Interviewer: The target is an EthD domain-containing protein from Burkholderiales: MTYTLKIFDSDDASPEQHRQAETRFRQALDESLGDAELVLPIRQAYRRIVATYGESPDPDSLTDAERAVFDQWQAAELAAVTAAFGPNRYMGDAMYEIGE

The starting minibinder is: EILAEKETEDRRIRIARSPKKIYAKIFYKEGDKRHPLSFFELADLAGKDENLSPEEANKIIEENEEKFRKRYEYGKELWKKYEAKR

Designer: All structures and binding effects here are computed, not measured, and may be mistaken.

Interviewer: Round one combines E41K and W79V. The binder's strand residue E41 lies near the target's like-charged E55 and D93, while W79, on the helix, rests against target L78 and P87. Where does the variant land relative to the start?

Designer: Below it in the predictions, so the start remains our reference. No reliable pose emerges. Lysine should suit those acidic neighbours, so losing tryptophan's bulk may be the cost, but the mutations aren't separated.

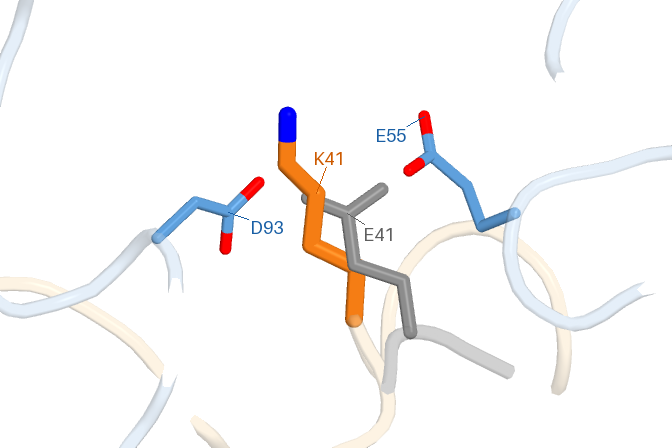
E41K beside target E55 and D93, with the old side chain gray, the new one orange and target residues blue. Each close-up shows one of several predicted models, with close polar atoms joined by dashes; the description keeps to bonds found in a majority of the models.

Interviewer: P19G changes a binder loop residue with no steady target contact. Should we consider it a downgrade?

Designer: No, a predicted upgrade, and the new reference. Glycine makes no steady contact either, but the pose shifts: binder S18 and Y23 meet target M95, and binder K21 switches its salt bridge from target D93 to E97. Removing the rigid proline may let the neighbouring strands settle differently.

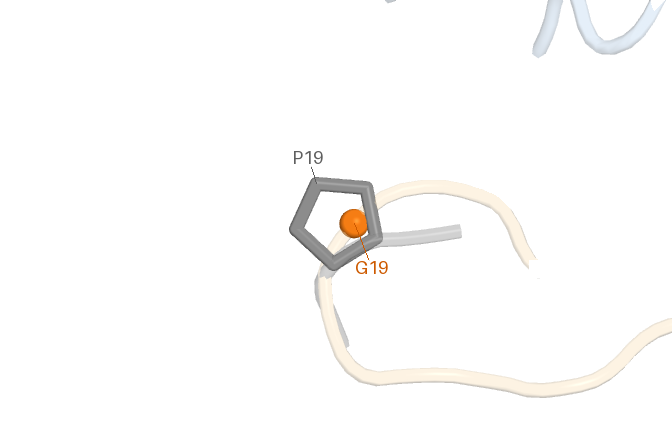
P19G, with the old binder laid onto the new pose and no target residue close enough to draw.

Interviewer: Binder D44, in a loop, touches target E55 and hydrogen-bonds to its backbone. Is D44E going to bind worse?

Designer: Yes, worse, as modelled. Glutamate only grazes target G54, and binder K21 loses its salt bridge. The longer side chain probably fits this spot poorly.

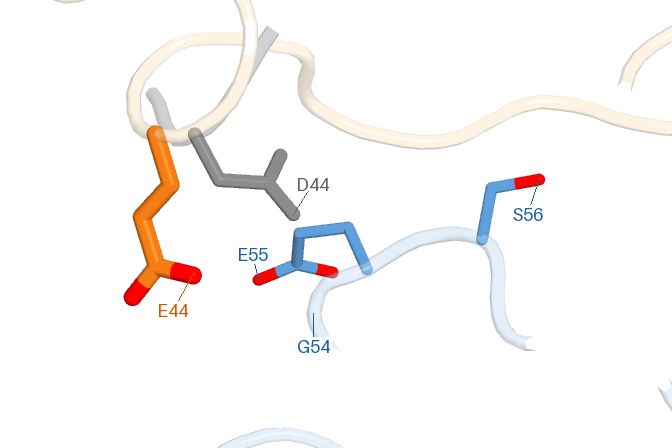
D44E beside target G54, E55 and S56.

Interviewer: Now D44E comes with H35Y, at a strand position touching target P87. Does this variant gain or lose affinity?

Designer: It loses a great deal of predicted affinity. Tyrosine still touches P87, while binder E44 sits near the target's E55. Repulsion between those acids may contribute, though tyrosine could add its own cost.

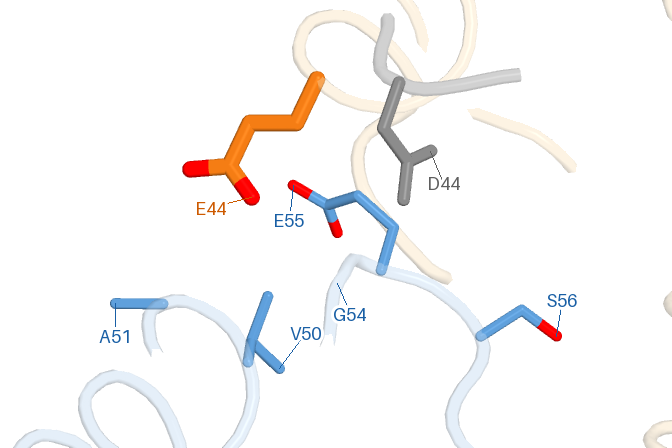
D44E among target V50, A51, G54, E55 and S56.

Interviewer: Next are Y23H, D44A and Y74W. Besides D44's bond, the reference has Y23 against target M95, and helix residue Y74 against target P59, F70, D71 and Q74, with a hydrogen bond to D71. Do they weaken or strengthen binding?

Designer: They weaken it sharply in the prediction, leaving no dependable pose. Tryptophan lacks tyrosine's hydroxyl and alanine cannot make aspartate's bond, but no single mutation can be blamed.

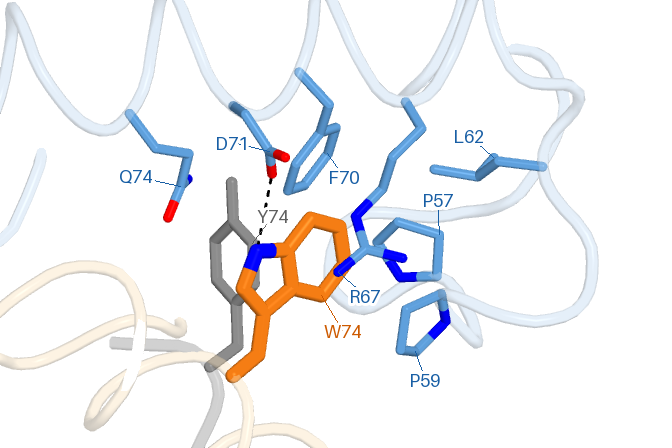
Y74W with target residues including P59, F70, D71 and Q74.

Interviewer: R86E changes the binder's C-terminal residue, which has no stable contact. Any binding penalty?

Designer: Yes, a predicted penalty. Glutamate finds no partner either, and elsewhere binder F40 loses touch with target E55. Added negative charge might be unwelcome near an acidic target, but the local contacts don't explain this.

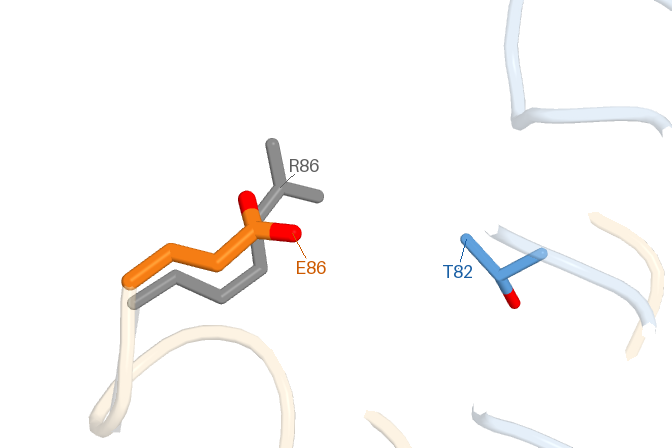
R86E with target T82.

Interviewer: The binder's helix residue L78 nestles against target Q74 and A75. Where does L78A land relative to the reference?

Designer: Far below it, as computed, with no trustworthy pose. Alanine suits helices, so the likely loss is leucine's nonpolar bulk between the binder and target helices.

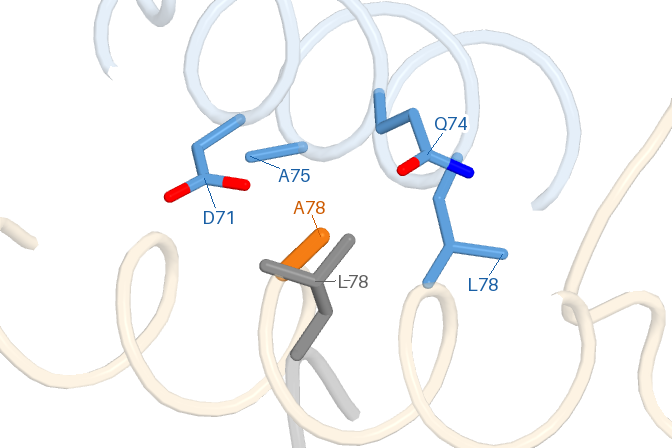
Binder L78A facing target D71, Q74, A75 and L78.

Interviewer: D44L, Y74V and L78T replace the binder's partners for target E55, D71 and A75, respectively. Is that a downgrade?

Designer: Yes, a large predicted one, and the binder's placement becomes uncertain. Leucine and valine cannot make the old side-chain hydrogen bonds, and threonine offers less nonpolar surface than leucine. Any of these could matter.

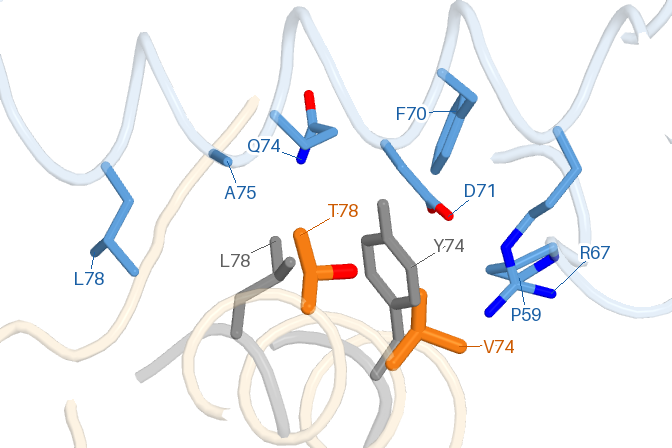
Y74V and L78T laid onto the earlier pose, near target residues including F70, D71, Q74 and A75.

Interviewer: R12V, R14V and I15L share a binder strand. Only R14 has steady contacts, hydrogen-bonding to the backbone of target M91 and G92. Will this variant bind worse?

Designer: Yes, it is expected to bind far worse. No convincing pose shows why. Losing R14's bonds, removing positive charge and disturbing the binder's own packing are confounded in this round.

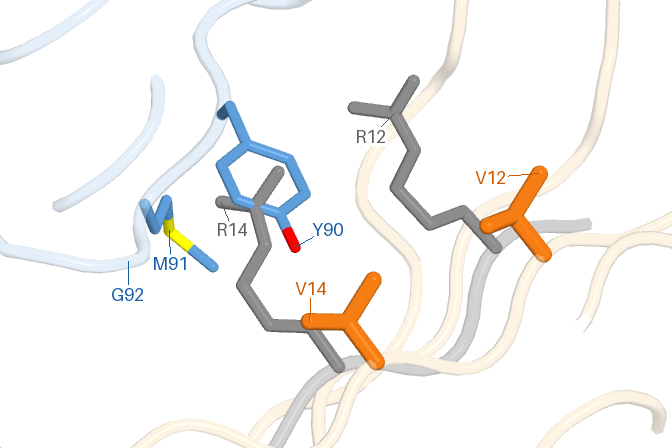
R14V and R12V near target Y90, M91 and G92.

Interviewer: Binder K21 pairs with target E97, and binder L78 touches target Q74 and A75. Tell me whether K21R with L78S gains or loses affinity.

Designer: It loses heavily in the prediction, with no settled pose. Arginine keeps the charge, so I suspect the small, polar serine, given that shortening this leucine alone is so costly.

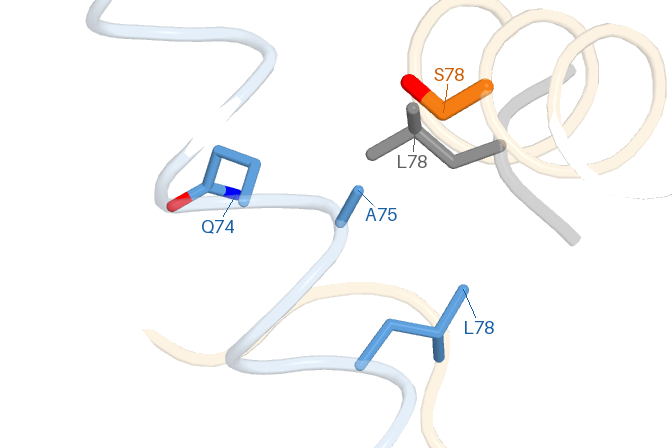
Binder L78S laid onto the earlier pose, facing target Q74, A75 and L78.

Interviewer: Now E1M accompanies R14V. Binder E1 bonds through its backbone to target D93, and R14 holds the backbone of target M91 and G92. Does the pair weaken or strengthen binding?

Designer: It strengthens predicted binding and becomes the reference. Neither new residue has a steady contact, but the backbones of binder D32 and R34 now bond to target N88. Binder E41 escapes the like charge of target E55, while D44 lets go of it. These indirect changes may explain the gain. Evidently R14's bonds are dispensable here, which turns suspicion in round nine toward R12V or I15L.

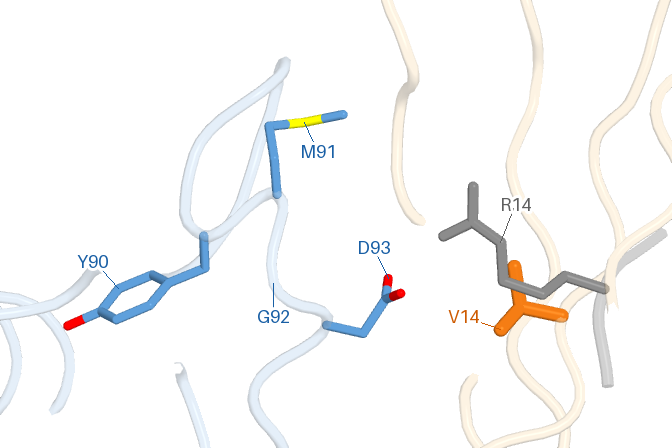
R14V beside target Y90, M91, G92 and D93.

Interviewer: The binder's strand residue P36 sits against target V81, F85 and G86. Any penalty from P36L?

Designer: Yes, a modelled penalty. Leucine meets target L78 and Y90 instead, the pose shifts, and backbone bonds to target N88 are lost. The larger side chain may push the strand out of place.

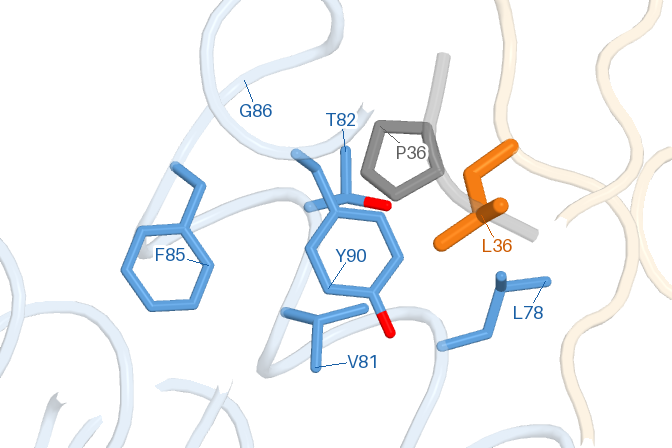
P36L among target L78, V81, T82, F85, G86 and Y90.

Interviewer: On that same strand, K33 touches target P87, and F39 lies against target V81, F85 and M95. Where does K33Y with F39V land?

Designer: Far below the reference, by prediction. Tyrosine has no lasting contact, valine moves to target Y90 and M91, and the shifted pose again loses bonds to N88. Valine may be too small to replace the ring on this nonpolar patch, though its effect isn't isolated.

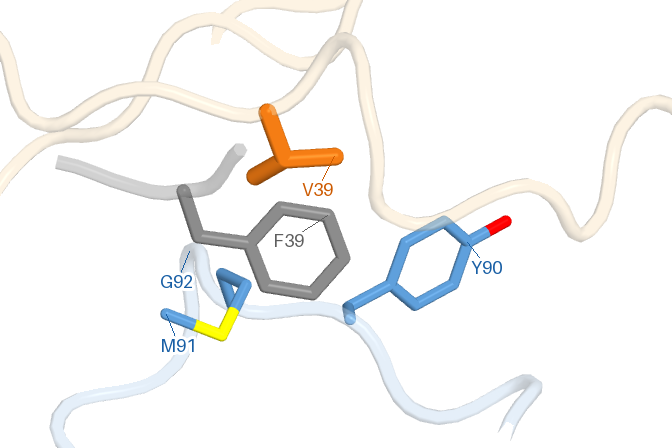
F39V near target Y90, M91 and G92, with the old binder laid onto the new pose.

Interviewer: Consider H35V, Y74K and Y82W. Binder H35 touches target P87, Y74 meets target F70 and Q74 and bonds to D71, and Y82 covers target L78, A79 and T82. Should this count as a downgrade?

Designer: Yes, a severe predicted downgrade, in a different pose. Valine and lysine lack steady contacts, while tryptophan bonds to the backbone of target P57 and lies among P59, L62, R67, F70 and D71. It apparently takes over binder Y74's site without making up for the losses.

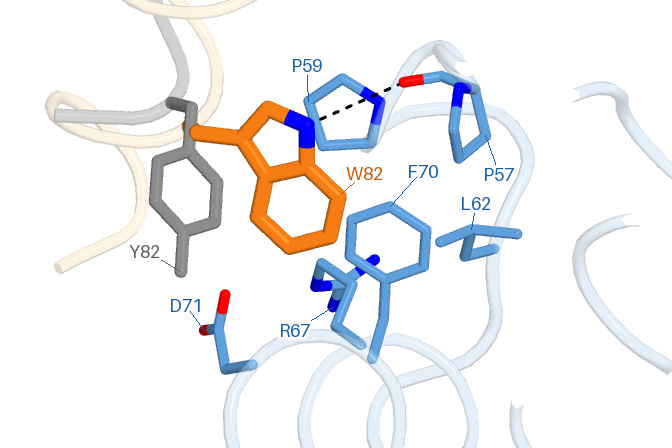
Y82W among target P57, P59, L62, R67, F70 and D71, with the old binder laid onto the new pose.

Interviewer: Next come G19E, Y23L and K67N. Binder G19 has no steady contact, Y23 touches target M95, and K67, on the helix, touches target S56. Is this going to bind worse?

Designer: No, far better in the prediction, making it the reference. Glutamate lies against target F8 and M95, leucine only brushes A94 and M95, and asparagine hydrogen-bonds to both the backbone and side chain of S56. Binder S18 also gains a bond to target D93's backbone. The short amide seems well matched to serine, but the credit belongs to the set.

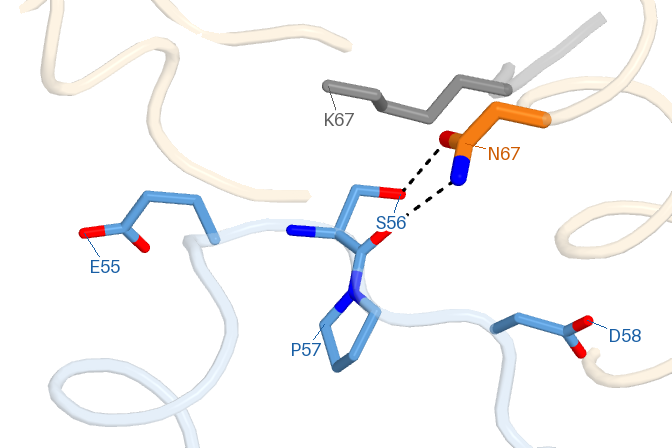
K67N beside target E55, S56, P57 and D58.

Interviewer: What about R12K, K33H and R34F? Binder R12 skims target M91, K33 touches target P87, and R34 meets M91 while its backbone bonds to target N88. Is affinity gained or lost?

Designer: Lost, by a wide predicted margin. Lysine and phenylalanine touch M91 and histidine bonds to N88, but position 34's backbone bonds disappear, as do those from binder M1 and S18 to target D93. The new contacts probably cannot replace that network.

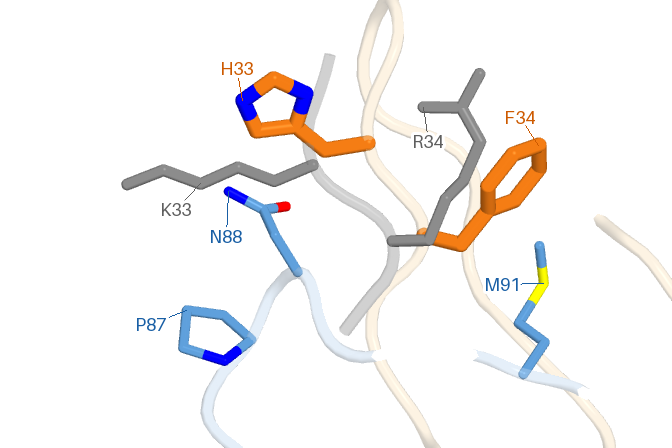
R34F and K33H near target P87, N88 and M91.

Interviewer: Which design comes out best overall?

Designer: Round fifteen's, predicted to bind far better than the start, with a confidently modelled interface. It carries E1M, R14V, P19E by way of glycine, Y23L and K67N: MILAEKETEDRRIVIARSEKKILAKIFYKEGDKRHPLSFFELADLAGKDENLSPEEANKIIEENEENFRKRYEYGKELWKKYEAKR

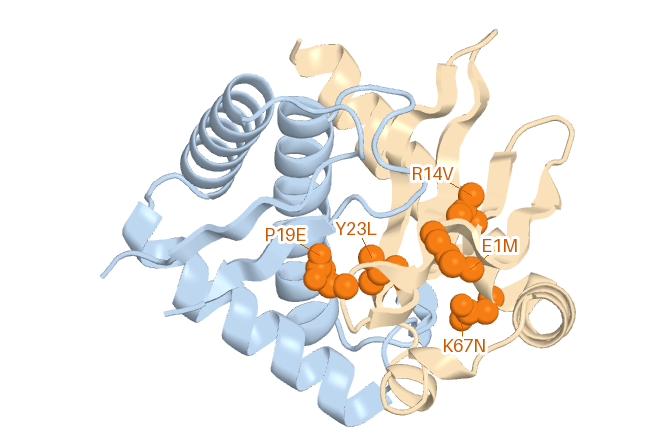
The final complex, with the target pale blue, the binder pale orange and side chains that differ from the start as orange spheres.

Interviewer: So what does this target want from a binder?

Designer: The predictions favor bulky side chains along the binder's helix. L78, against target Q74 and A75, has the clearest support. Y74 supplies a ring for target F70 and a hydroxyl for D71, while W79 and Y82 gather around target T82, though these three change only in combinations.

On the binder's strands, they favor compact P36 and aromatic F39 against target V81 and Y90, with hydrogen bonds from R34's backbone to target N88, and from K25 and S18 to the target backbone between Y90 and A94. Binder position 19 fares better without proline, and the best combination puts glutamate there, beside target F8 and M95, with an amide at 67 for target S56.

They disfavor shrinking binder L78, lengthening D44, putting leucine at 36 and reversing R86's charge. New contacts alone are a poor guide, since several variants make them while losing others and are predicted to bind worse.